# Side chains at the interface of a nanobody and a DUF1330 protein

The starting design is a 121-residue nanobody, modelled against a DUF1330 domain-containing protein from Synechococcales.

The target: MAKGYWVVTGTIHTPLGMVPFINKFNAWLPTVGARLLIRDLQTDVREGTPGSVNIVVEFDSKEKAVTAYESKEYQELINLRLQHSDINLTITEELTNQDSN

The starting nanobody: QLQLVESGGGLVQPGGSLRLSCAASGFTFSKYVMAWVRQPHGKGLEYIATINENPDNPWYSDSVKGRFTISRDNAKNTLYLQMNSLKPEDTAMYYCARLDLKNSGDLDVYKGQGTQVTVSS

Predicted starting complex, target first:
């Protein structure tokens, strides 16, 4: 089954204020079977203005990635980060040549 | 070697103003989030203001919001704190700090020696 992903770019405006979100997010991810593949808060920006934050979270499927995003638990976590960051989050599927044909 | 040197502290009457400066060296100042942190005598550290690399969204604690203004001059490697409407409760050692939010989620803080601000009649 193709994996699902949260792919995040963005900017943290107030790093001190992000710490509670990061702590609760780290504790929550394993409860939904998610795997944090990438967290880079000082990314090397080469083109455009995506911000210095890159995060990739892996789920067993795109459906599970959607369910996790829409969960009450994550929706409450969003409130902890809104005043401290601007992010772009997309939910996408693993590219698999055998599956995509 | 990272250095942060604060200046501009002193004795001021309630309702007065002071401007603190922080000279930064030993790192690329424009790349880092900077902060002012204060410590009243015998108390813990209080983060009072932060400013990011792009100084378009400063943060202030409720204790200083509306009275203090953080700013930076990246060309001069200098951080500033304009303090207005000073109160006796603002009496503290004031530190300039560099904040590094690590990929682990840990916050590392590098602060200078501080400058004393005393608000007394």
């Amino acid at each position: 089954m193709a994996k699902g992903y949260w792919v995040v770019t963005g900017t943290i405006h107030t790093p001190l204020g992000m710490v509670p979100f990061i702590n609760k997010f780290n504790a929550w991810l394993p409860t939904v079977g998610a795997r944090l593949l990438i967290r880079d808060l000082q990314t090397d920006v080469r083109e455009g203005t995506p911000g210095s934050v890159n995060i990739v979270v892996e789920f067993d499927s795109k459906e599970k990635a959607v369910t996790a995003y829409e969960s009450k638990e994550y929706q409450e976590l969003i409130n902890l980060r809104l005043q401290h960051s601007d992010i772009n989050l997309t939910i996408t599927e693993e590219l698999t040549n055998q599956d995509s044909n | 070697q990272l250095q942060l040197v604060e200046s501009g502290g002193g004795l001021v009457q309630p309702g007065g103003s002071l401007r603190l400066s922080c000279a930064a060296s030993g790192f690329t100042f424009s790349k880092y989030v900077m902060a002012w942190v204060r410590q009243p005598h015998g108390k813990g550290l209080e983060y009072i203001a932060t400013i990011n690399e792009n100084p378009d969204n400063p943060w202030y604690s409720d204790s200083v919001k509306g009275r203090f203004t953080i700013s930076r001059d990246n060309a001069k490697n200098t951080l500033y704190l304009q303090m207005n409407s000073l109160k006796p409760e603002d009496t503290a050692m004031y530190y300039c700090a560099r904040l590094d939010l690590k990929n682990s989620g840990d916050l590392d803080v590098y602060k200078g020696q501080g400058t004393q601000v005393t608000v007394s009649s």

Residues are numbered sequentially along each chain, with no antibody scheme. The nanobody's V33, Y47, L101 and L107 cover a hydrophobic, largely helical patch made of target P15, L16, V19, I22 and L41. On one side, its N57 and W59 rest against target loop residues H13 and T14. On the other, N103 and S104 in its third binding loop, CDR3, hydrogen bond around target R39.

Every structure and binding effect here comes from computation, not measurement. Each design is built on the best so far, the incumbent, and compared with it.

## W59→Y/S104→K

Nanobody W59 rests on target T14, and the backbone of S104 hydrogen bonds to target R39. Assume they become tyrosine and lysine. Is binding predicted to drop?

Yes, it is, and no reliable pose emerges. A smaller ring may cover T14 less well, or lysine may be repelled by the positive R39.

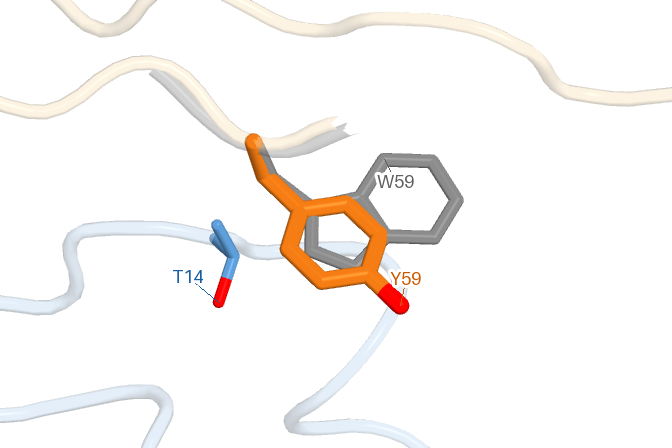
W59→Y near target T14, overlaid on the earlier pose, with the old side chain gray, the new one orange and the target blue. The close-ups each come from a single predicted structure, whose polar contacts are dashed; a bond that most other predictions lack is treated as absent in the text.

## K102→Y/L107→V

Nanobody K102 only grazes target L41, while L107 lies against target L16 and V19. Is it correct to say that a design with tyrosine and valine here outperforms the incumbent?

No, it is predicted to underperform, and its placement is uncertain. Valine may be too short to reach the helix, though the tyrosine could also be responsible.

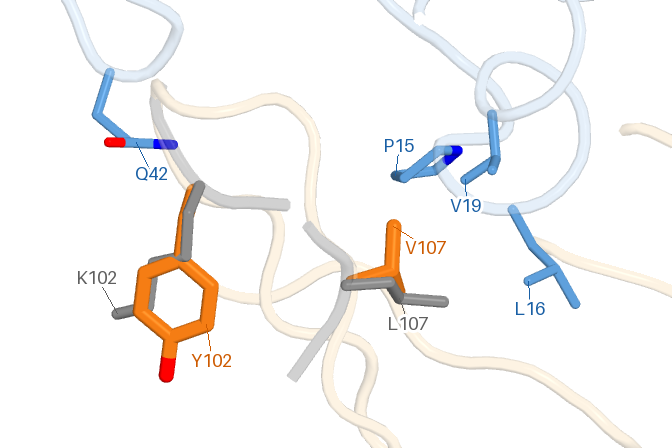
K102→Y/L107→V with target P15, L16, V19 and Q42.

## N103→Y/S104→I

Nanobody N103 nestles against target R39 and D40 and hydrogen bonds to the backbone of target R39 and L41. Its own backbone bonds to R39, as does that of S104. With tyrosine and isoleucine here, does the nanobody hold on as well as before?

No, its predicted hold is far weaker, with no settled pose. Neither bulky side chain can mimic asparagine's compact amide, so the hydrogen bond network probably suffers.

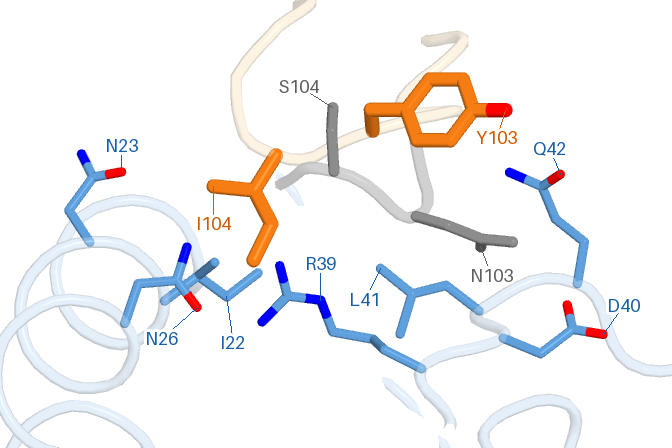
N103→Y/S104→I overlaid on the earlier pose, near target R39, D40 and L41.

## N57→T/G105→E

Nanobody N57 leans on target H13, and G105 brushes target I22 and R39. Should replacing them with threonine and glutamate be considered a downgrade?

Yes, a large predicted one, with no dependable pose. Glutamate might seem a natural partner for R39, but there may be no room for it. The threonine's share is unknown.

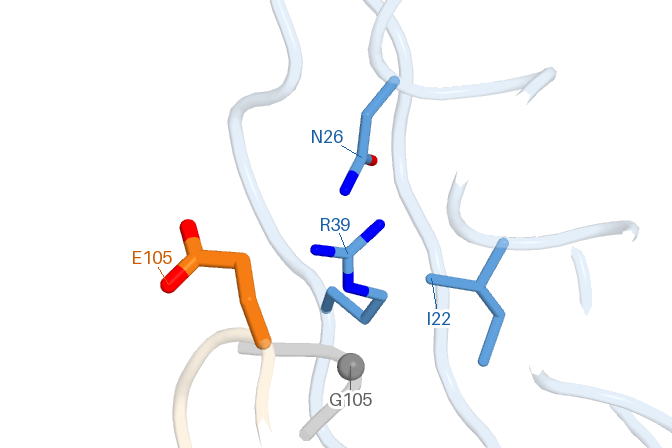
G105→E overlaid on the earlier pose, beside target I22, N26 and R39.

## V33→N/D100→W

Nanobody V33 touches target P15, while D100 has no steady partner. Assume asparagine and tryptophan are introduced. Is binding predicted to drop?

No, it is predicted to rise, and this design becomes the incumbent. N33 keeps the P15 contact, and W100 now lies against target loop residue Q42. The broad indole ring plausibly buries more surface, although neither replacement is tested alone.

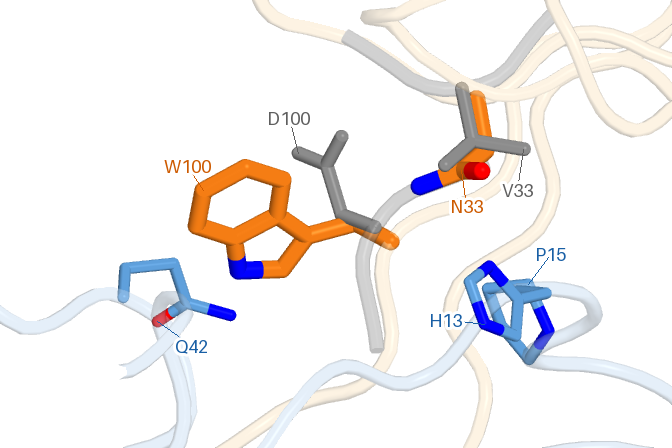
V33→N/D100→W with target H13, P15 and Q42.

## N103→M/S104→Y

Nanobody N103 and S104 both hydrogen bond to target R39, and N103 also reaches the backbone of target L41. Is it correct that methionine and tyrosine outperform them?

No, the design is predicted to fall far short, and it cannot be placed reliably. Methionine is flexible but cannot donate a side-chain hydrogen bond, and tyrosine may overfill the serine's space.

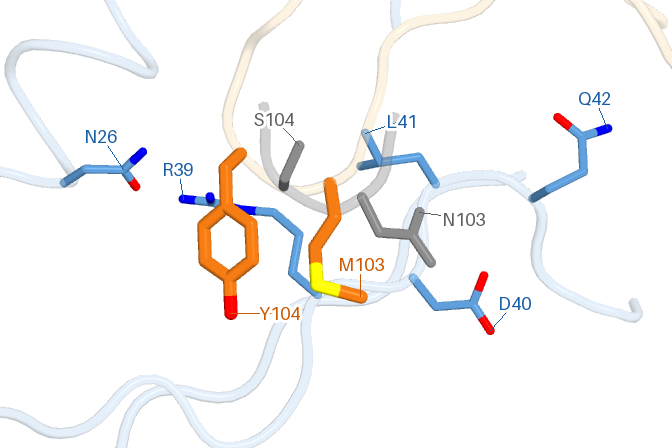
N103→M/S104→Y with target N26, R39, D40 and L41.

## G105→L

Nanobody G105 sits just within reach of target I22 and R39. With leucine in its place, does the design hold on as well as the incumbent?

No, it is predicted to hold far less well, and no clear pose forms. This lone replacement points to the glycine itself, which probably lets the loop approach closely or bend in a way other residues resist.

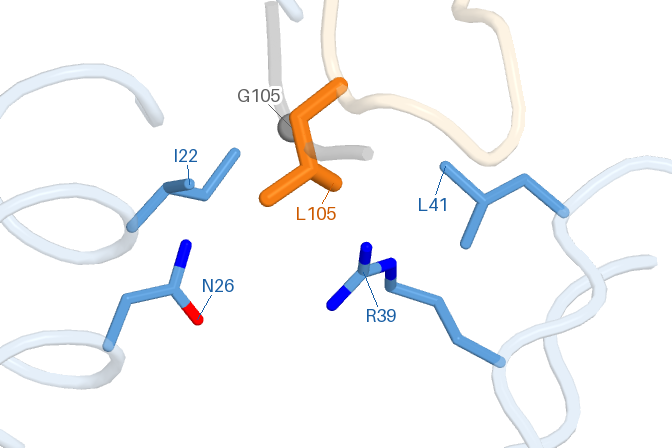
G105→L with target I22, N26, R39 and L41.

## N52→E/L99→H

Nanobody N52 makes glancing contact with target I12 and H13, as L99 does with target L16. Is a design with glutamate and histidine here a downgrade?

Yes, a severe one in the prediction. E52 touches and hydrogen bonds to target T11, and H99 meets target P15. Nanobody Y47 gains target T14 and P15, and W59 gains target H13, but N33 loses P15. The nanobody appears to shift into a poorer fit, so new contacts need not mean progress.

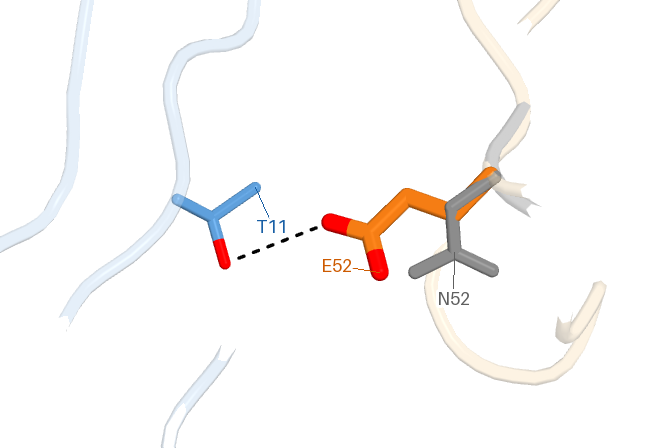
N52→E beside target T11, with the old nanobody overlaid on the new pose.

## N33→D/G105→R

Nanobody N33 rests on target P15, and G105 skims target I22 and R39. Assume they become aspartate and arginine. Is binding predicted to drop?

Yes, steeply, leaving no trustworthy pose. Arginine brings bulk and positive charge close to R39, while aspartate puts a charge beside a nonpolar proline. Either could be costly.

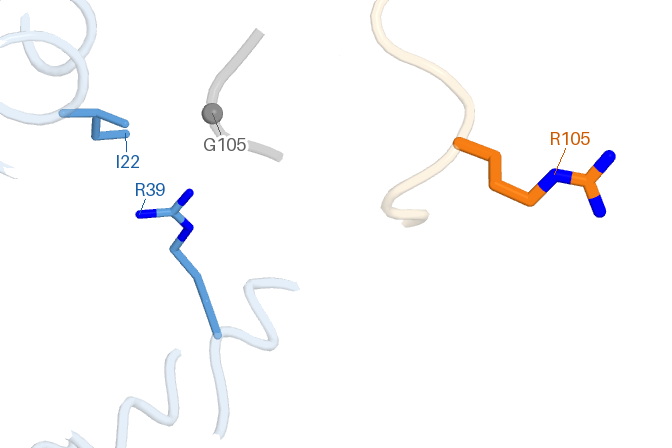
G105→R overlaid on the earlier pose, near target I22 and R39.

## N103→K

Nanobody N103 fits against target R39 and D40 and bonds to the backbone of target L41. Is it correct to say that lysine here outperforms the incumbent?

No, predicted binding is far worse, and the pose is unresolved. The nearby acidic D40 does not rescue it. With nothing else changed, the likely lesson is that this site needs asparagine's short reach and hydrogen bond geometry.

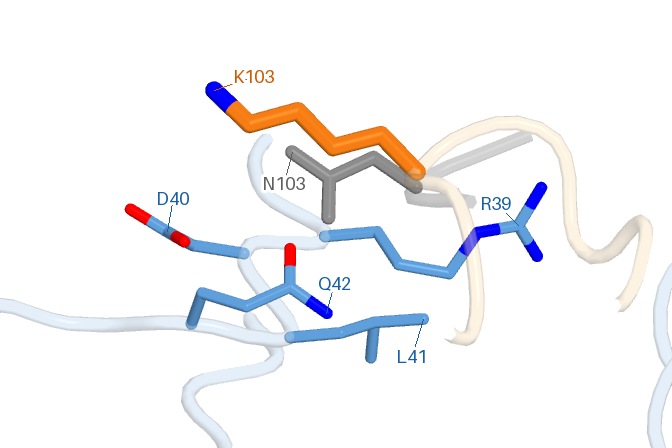
N103→K with target R39, D40, L41 and Q42.

## S104→N/G105→S

Nanobody S104 bonds through its backbone to target R39, and G105 lightly touches target I22 and R39. With asparagine and serine, does the design still hold on as well?

No, its computed hold is much weaker, with no convincing pose. Even modest growth seems too much for this turn, though the two replacements cannot be judged separately.

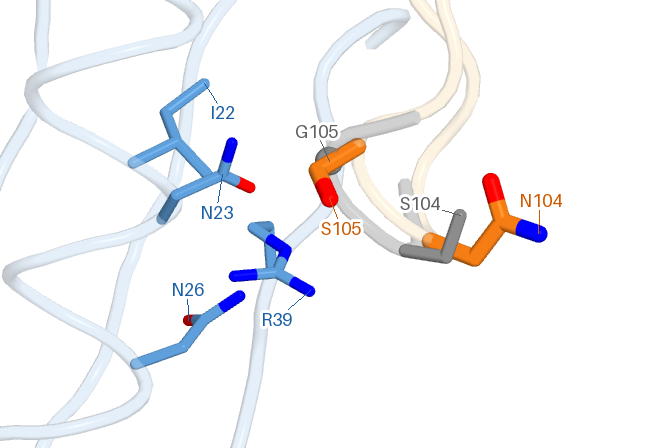
S104→N/G105→S with target I22, N23, N26 and R39.

## P55→G/P58→K

Nanobody P55 and P58, around the second binding loop, have no lasting contact with the target. Should replacing them with glycine and lysine count as a downgrade?

No, it is a predicted upgrade, and both join N33 and W100 in the new incumbent. Neither new residue touches the target steadily, so contacts do not explain the gain. Removing rigid prolines may let the loop settle more comfortably.

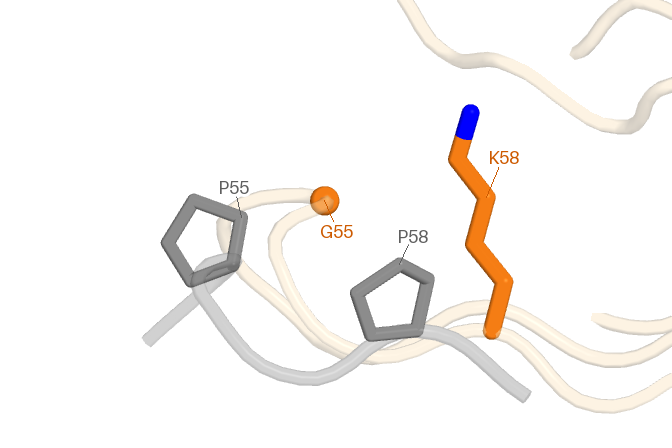
P55→G/P58→K, with no target residue close enough to draw.

## N103→R/S104→T

In the incumbent, N103 and S104 still bond to target R39, and N103 to the backbone of target L41. Is it correct that arginine and threonine do better?

No, they are predicted to do far worse, with no reliable placement. Arginine is long and positive, like the lysine tried earlier, and threonine's extra methyl group may crowd the turn.

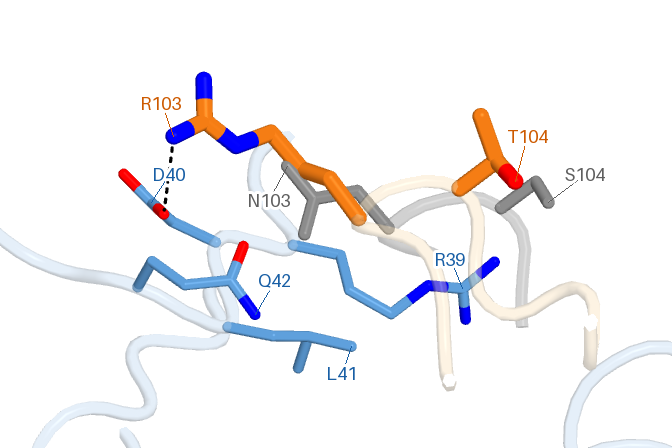
N103→R/S104→T with target R39, D40, L41 and Q42.

## S104→Y/L107→W

Nanobody S104 bonds to target R39, while L107 covers target L16 and V19. With tyrosine and tryptophan there, does the design hold on as well as before?

No, its predicted grip is far poorer, and the pose is uncertain. Tryptophan is hydrophobic like the helical patch but may be too large for it, and tyrosine may not fit the turn.

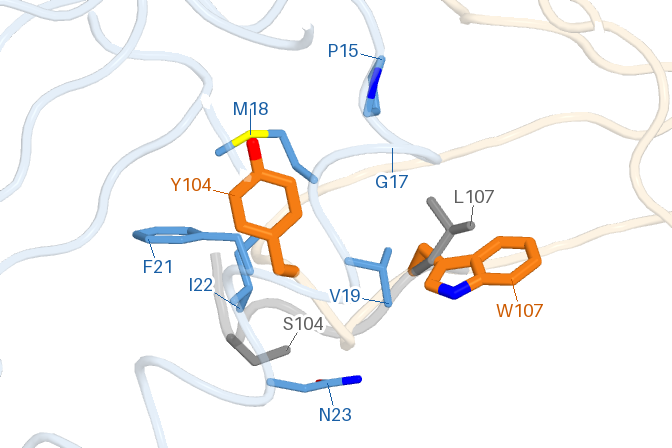
S104→Y/L107→W overlaid on the earlier pose, near target P15, V19, I22 and N23.

## N57→Y

Nanobody N57 lies against target H13 without hydrogen bonding to it. Should tyrosine here be considered a downgrade?

No, it is a computed upgrade and becomes the incumbent. Y57 stays against H13 and adds hydrogen bonds to target H13 and D86. The ring probably supplies a flat surface for the histidine while carrying its hydroxyl far enough to reach the aspartate.

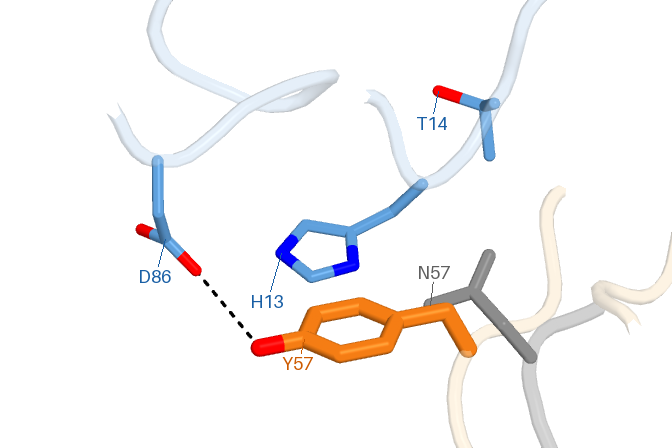
N57→Y with target H13, T14 and D86.

## Y57→L

Nanobody Y57 rests on target H13 and hydrogen bonds to both it and target D86. Assume leucine is introduced. Is binding predicted to drop?

Yes, sharply, so tyrosine stays. L57 still touches H13, but the hydrogen bonds are gone, suggesting that hydrophobic contact alone cannot substitute for a ring with a polar tip.

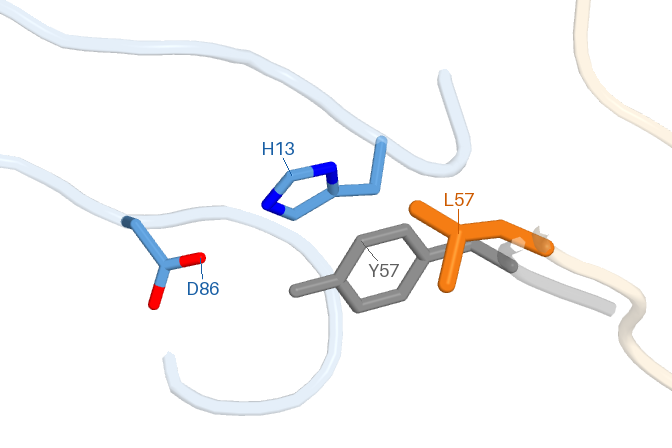
Y57→L with target H13 and D86.

## V33→N/P55→G/N57→Y/P58→K/D100→W together

The best design overall carries these five replacements. It is predicted to bind far better than the start, and its interface is modelled with confidence.

Its sequence: QLQLVESGGGLVQPGGSLRLSCAASGFTFSKYNMAWVRQPHGKGLEYIATINENGDYKWYSDSVKGRFTISRDNAKNTLYLQMNSLKPEDTAMYYCARLWLKNSGDLDVYKGQGTQVTVSS

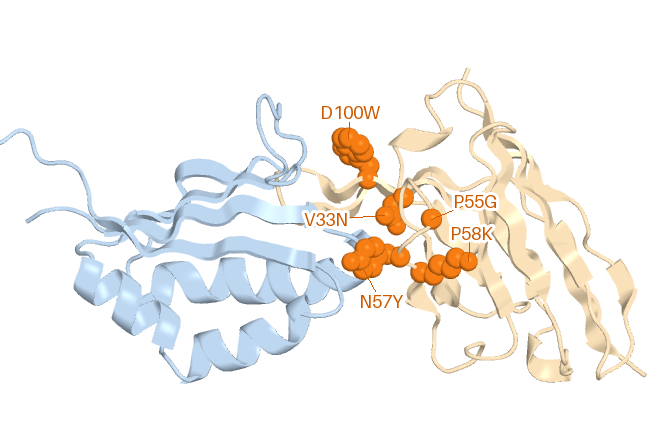
The final complex, with the target pale blue, the nanobody pale orange and side chains that differ from the start as orange spheres.

## What this target wants from a binder

The predictions favor a compact turn of nanobody N103, S104 and G105 against target R39, D40 and L41. Single replacements support the short amide at 103 and the glycine at 105. The case for serine at 104 is less direct, since it only changes in pairs.

Along the target's helix, they favor hydrophobic cover from nanobody L101 and L107, with Y47 and T50 against target L16 and N33 against target P15. At the flanks they favor aromatics: Y57 bonding to target H13 and D86, W59 on target T14 and W100 on target Q42. Of these, only Y57 is tested on its own. Glycine at 55 and lysine at 58 help as a pair, apparently indirectly.

The predictions argue against bulk or charge in the 103–105 turn, leucine at 57, and glutamate at 52 combined with histidine at 99. Designs that resize L107 also lose ground, though always alongside another replacement.